User: What chemical problem does this site on Rv0767c, an uncharacterized HTH-type transcriptional regulator from Mycobacterium tuberculosis, pose for a 90-residue minibinder?

Target: MSSDVLVTTPAQRQTEPHAEAVSRNRRQQATFRKVLAAAMATLREKSYADLTVRLVAARAKVAPATAYTYFSSKNHLIAEVYLDLVRQVPCVTDVNVPMPIRVTSSLRHLALVVADEPEIGAACTAALLDGGADPAVRAVRDRIGAEIHRRITSAIGPGADPGTVFALEMAFFGALVQAGSGTFTYHEIADRLGYVVGLILAGANEPSTGGSE

Starting binder: SVDEILELVDEAIEEDDMEKSMEILKKAAKKLLKLAKKDPKGKAWLEHLYDQAEMILDNHEFNYSFTPKKAKEAKKELKRNIEAFKKELS

Advisor: The site mixes charged helix surfaces with loops that expose nonpolar side chains and backbone groups. A binder has to cover the nonpolar patches while finding partners for the polar groups it buries. All structures and binding effects here are computed, not measured, and may be mistaken.

User: What does N63W do in the binder's loop?

Advisor: It scores far below the starting design, which remains the baseline. Binder N63 hydrogen-bonds to the backbone of target R87 and rests against Q88. Tryptophan keeps these contacts and reaches target V89 and P90, but the binder shifts, and its S65 loses a hydrogen bond to target Q88. The bulky ring may disturb the surrounding fit.

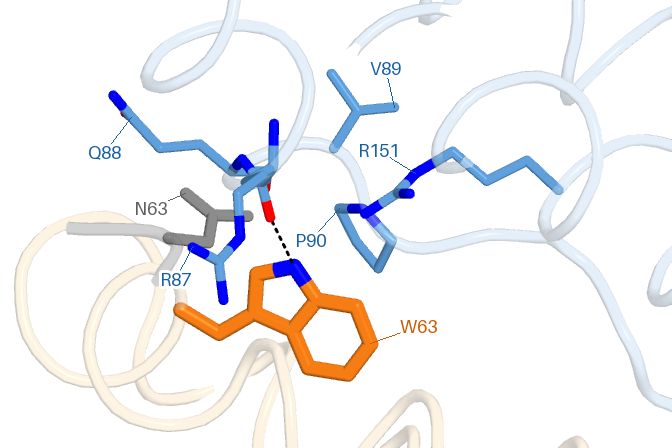
N63W near target R87, Q88, V89 and P90, with the old binder overlaid on the new pose, the old side chain gray, the new one orange and target residues blue. Only one of the repeated predictions is pictured each time, with dashes for its possible hydrogen bonds; the text follows the consensus of the predictions, so the two can differ.

User: And D58Y, in helix 3?

Advisor: It ranks far lower and is dropped. Binder D58 forms a salt bridge with target R150, whereas the tyrosine variant has no reliable placement on the target. Losing the charge pair, adding bulk or both could be responsible.

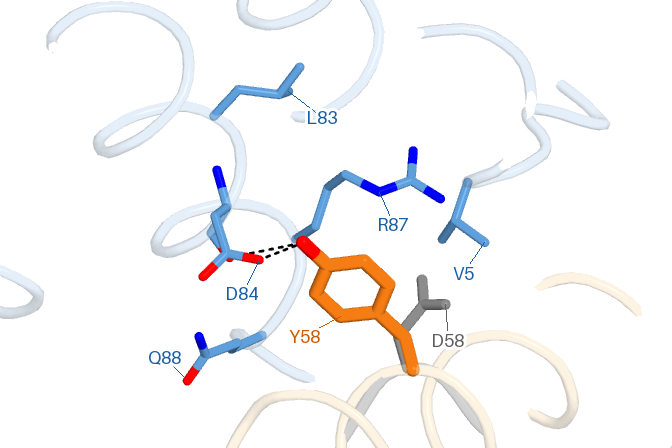
D58Y, with the old binder overlaid on the new pose, near target L83, D84, R87 and Q88.

User: How does D51E/N59Q/Y64S fare?

Advisor: It scores slightly above the baseline and replaces it. In helix 3, the longer E51 gains a salt bridge with target R150, where D51 had no lasting contact. Binder Q59 hydrogen-bonds to the backbone of target R87, which N59 only grazed. In the loop, S64 gives up the tyrosine's contact with target R33. Extra reach may help, but the pose shifts too, and this step cannot single out one mutation.

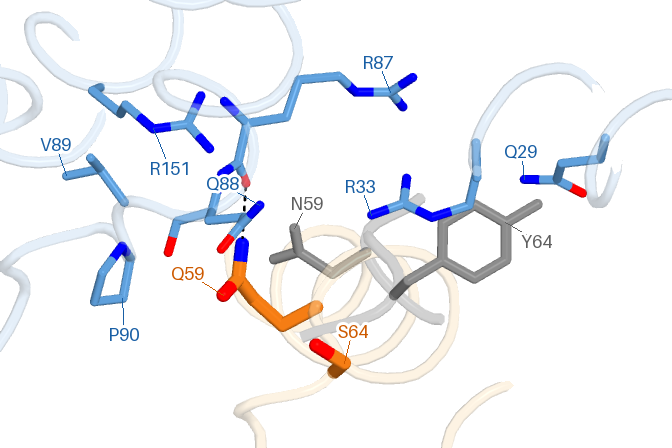
N59Q/Y64S with target Q29, R33, R87 and Q88.

User: What about H48Y, also in helix 3?

Advisor: It is expected to help slightly and is carried forward. Histidine lies against target S154, G157 and P158. Tyrosine keeps that footprint, extends to target V95 and hydrogen-bonds to the backbones of T93 and S154. A larger ring with a polar tip seems suited to spanning these two loops, although binder E51 loses its salt bridge.

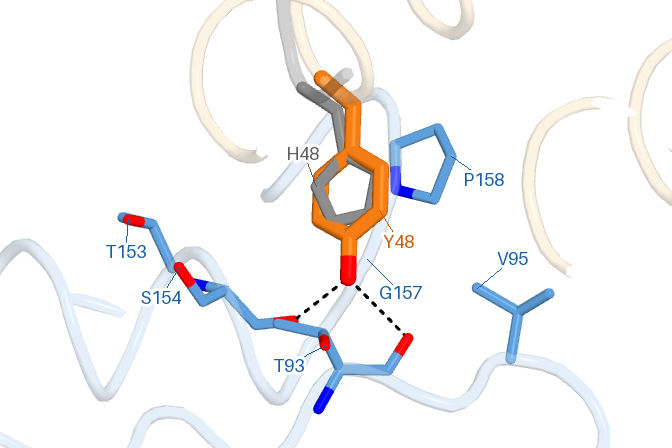
H48Y among target T93, V95, S154, G157 and P158.

User: What happens with K75L, in helix 4?

Advisor: The design ranks lower, so K75 stays. Neither lysine nor leucine makes a steady contact with the target, and the contacts gained elsewhere do not explain the decline.

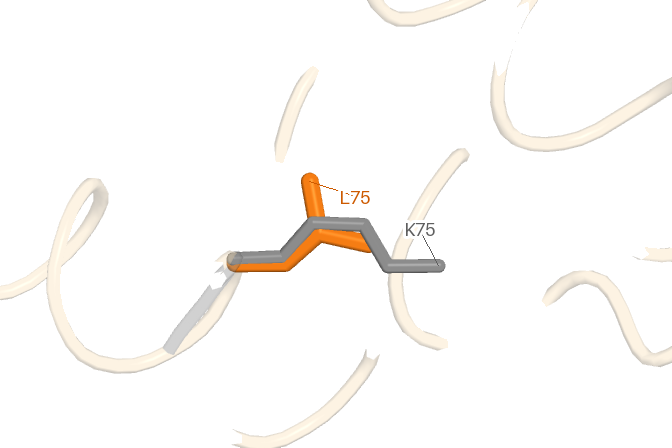
K75L, with no target residue close enough to draw.

User: And Y48T?

Advisor: That scores far below the baseline and is discarded. Tyrosine connects the target's loops at V95 and P158, but with threonine no dependable bound arrangement emerges. A short, branched side chain probably cannot cover the same surface.

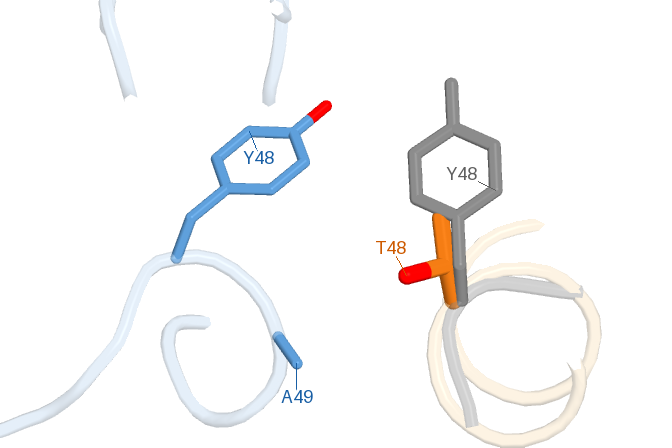
Binder Y48T, with the old binder overlaid on the new pose, beside the target's own Y48 and A49.

User: How does Y48H/Y50R/Q59N compare?

Advisor: It is expected to hurt, and the baseline holds. Binder H48 lacks the tyrosine's backbone hydrogen bonds and its contact with target V95, while N59 loses the bond to target R87. Binder position 50, also in helix 3, has no steady contact either way. The pose shifts, and the lost bonds are a plausible cause, though Y50R could contribute.

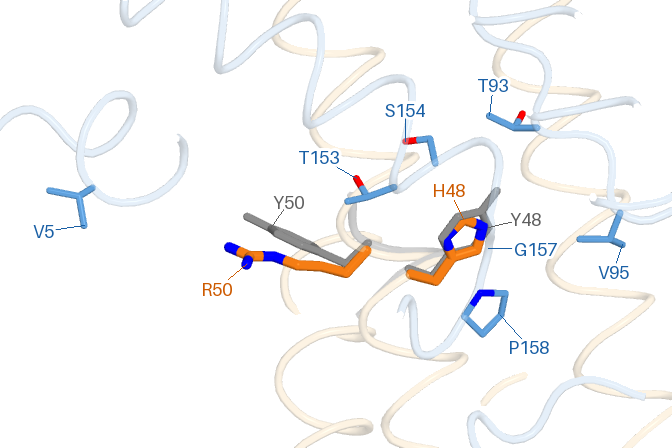
Y48H/Y50R with target T93, V95, S154, G157 and P158.

User: What does A84F do in helix 4?

Advisor: It ranks far lower and is not kept. Alanine just brushes target V95, and the phenylalanine variant cannot be placed with confidence. There may be too little room for a ring here.

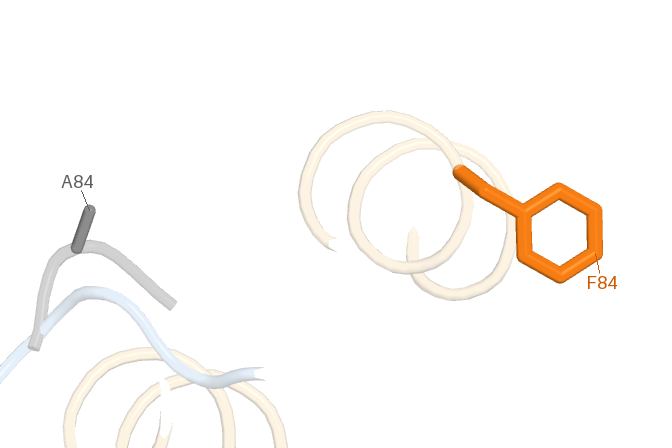
A84F, with the old binder overlaid on the new pose and no target residue near enough to draw.

User: And E54S, in helix 3?

Advisor: It scores slightly below the baseline, so E54 remains. Glutamate only skims target R150, while serine meets target P17 in a shifted pose. Binder N63 loses its packing against target Q88, and binder E47 approaches the similarly charged target E16. Those indirect changes may account for the small cost.

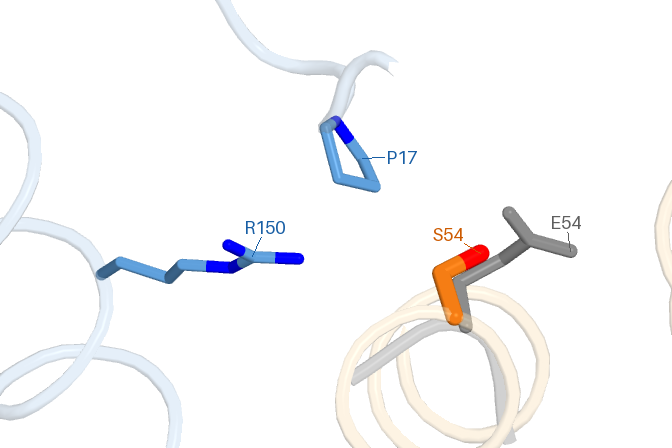
E54S with target P17 and R150.

User: What about K43F, earlier in that helix?

Advisor: The ranking is essentially unchanged, and the baseline keeps lysine. Neither side chain engages the target steadily, so the added nonpolar surface apparently finds nothing useful to cover.

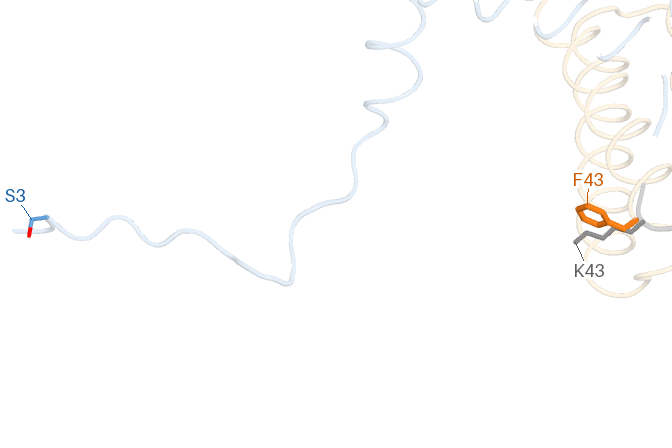
K43F with target S3.

User: How does Y48W/F62E fare?

Advisor: It ranks higher and becomes the baseline. Binder W48 covers target V95, S154, G157 and P158 as tyrosine did, with backbone hydrogen bonds now to T153 and S154. At the end of helix 3, F62 has no steady contact by this stage, whereas E62 forms a salt bridge with target R87, despite the nearby negative charge of target E147. Binder Q52 also moves its hydrogen bond from target T93 to S154. The broader ring and the charge pair could both help, but this step does not separate them.

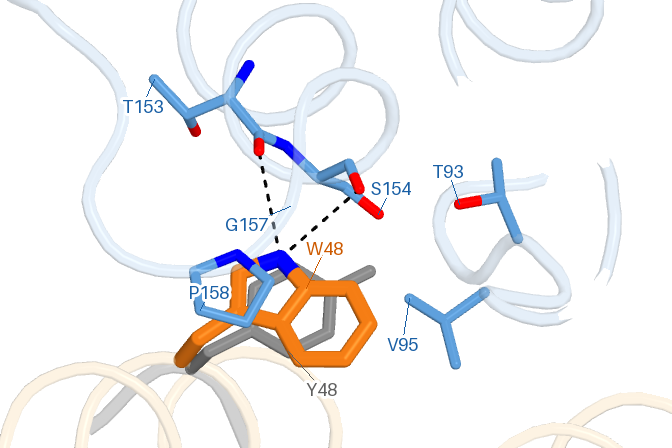
Y48W among target V95, T153, S154, G157 and P158.

User: What does E77V do in helix 4?

Advisor: It is expected to help slightly and joins the baseline. Glutamate at this point rests only on target V92. Valine contacts V92, T93 and D94, and binder Q52 gains a hydrogen bond to the backbone of target T93. Removing a negative charge may let the helix settle against this acidic loop.

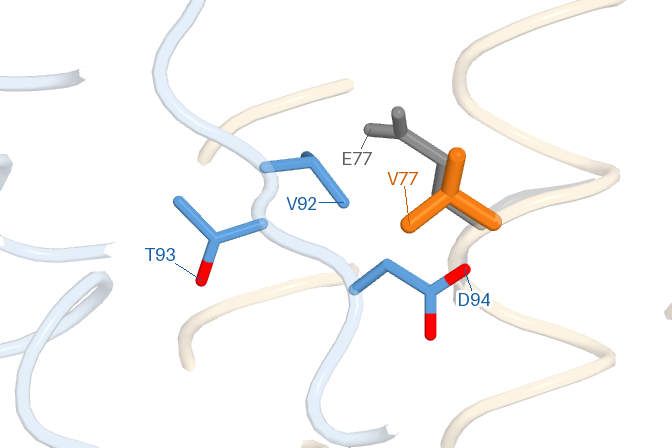
E77V beside target V92, T93 and D94.

User: And M55I/I56S, in helix 3?

Advisor: The pair scores about level with the baseline and is not adopted. Binder M55 touches target C91, R150, R151 and S154. Isoleucine keeps C91 and R150 and picks up V92, which binder position 56 largely releases on becoming serine. Binder E51 regains its salt bridge while Q59 loses its backbone hydrogen bond, so gains and losses may cancel.

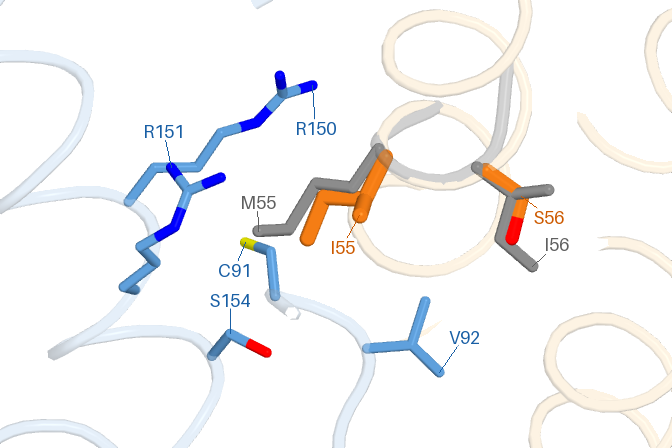
M55I/I56S with target C91, V92, R150, R151 and S154.

User: What happens with D58Q/N81Y?

Advisor: It ranks far lower and is set aside. In the baseline, binder D58 pairs with target R150, and N81 in helix 4 hydrogen-bonds to the backbone of target T93 and V95. The variant has no trustworthy pose. As with D58Y, the lost charge may matter, but replacing a compact amide with a large ring could be just as disruptive.

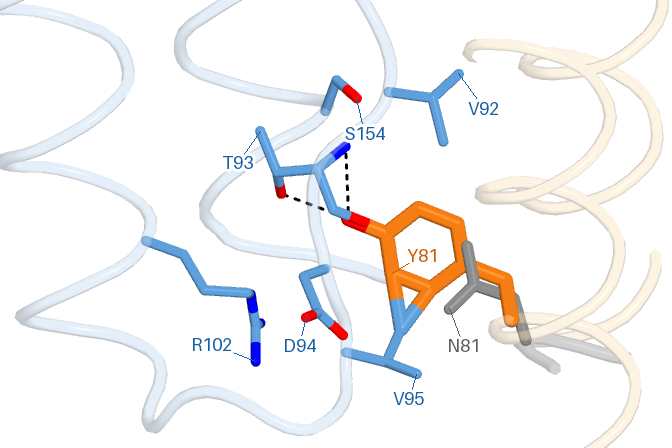
N81Y near target V92, T93, D94 and V95.

User: How does V77Q compare?

Advisor: It ranks about the same, so valine stays. Glutamine contacts the same target residues, V92, T93 and D94, and adds a hydrogen bond to D94, while binder R80 loses its salt bridge to that residue. The tie suggests that being neutral matters more here than being hydrophobic.

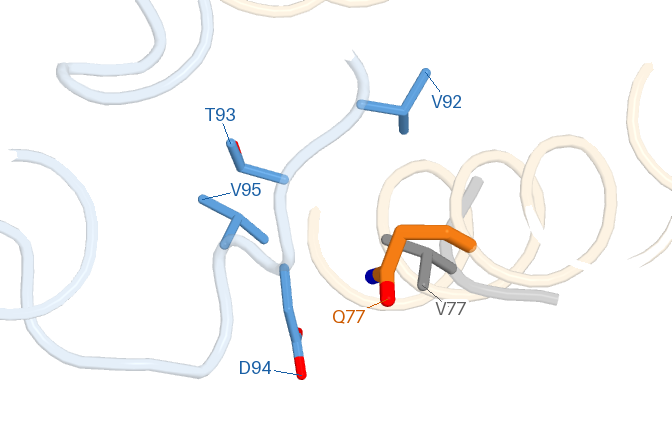
V77Q with target V92, T93, D94 and V95.

User: Which design ranks highest overall?

Advisor: The one carrying H48W/D51E/N59Q/F62E/Y64S/E77V. It scores far above the start, and its interface is predicted with confidence.

Final binder: SVDEILELVDEAIEEDDMEKSMEILKKAAKKLLKLAKKDPKGKAWLEWLYEQAEMILDQHEENSSFTPKKAKEAKKVLKRNIEAFKKELS

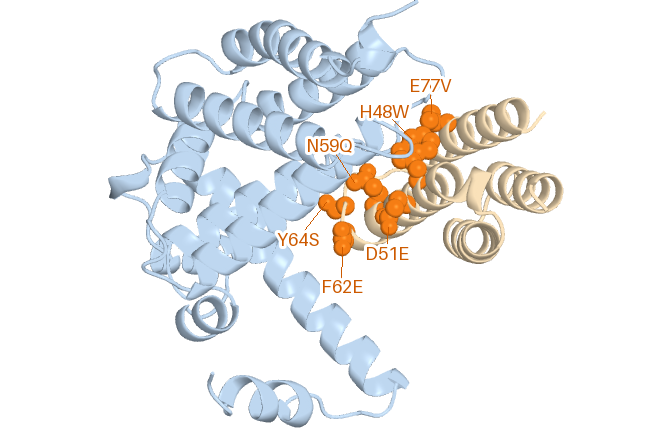
The whole final complex, with the target pale blue, the binder pale orange and side chains that differ from the start as orange spheres.

User: What does this target want from a binder?

Advisor: The predictions favor an interface carried by helix 3, with a large aromatic residue at binder position 48 covering target V95, S154, G157 and P158 and donating a hydrogen bond to the backbone. Binder W45, M55 and I56 supply further nonpolar contact. Acidic D58 and E62 meet target R150 and R87, and glutamines at 52 and 59 reach the target backbone, though the benefits of E62 and Q59 are seen only alongside other mutations.

On helix 4, they favor a neutral residue at 77, with binder R80 pairing with target D94 and binder N81 bonding to the same loop's backbone. They argue against a small residue at 48, losing the acid at 58 and bulky rings at 63, 84 and possibly 81.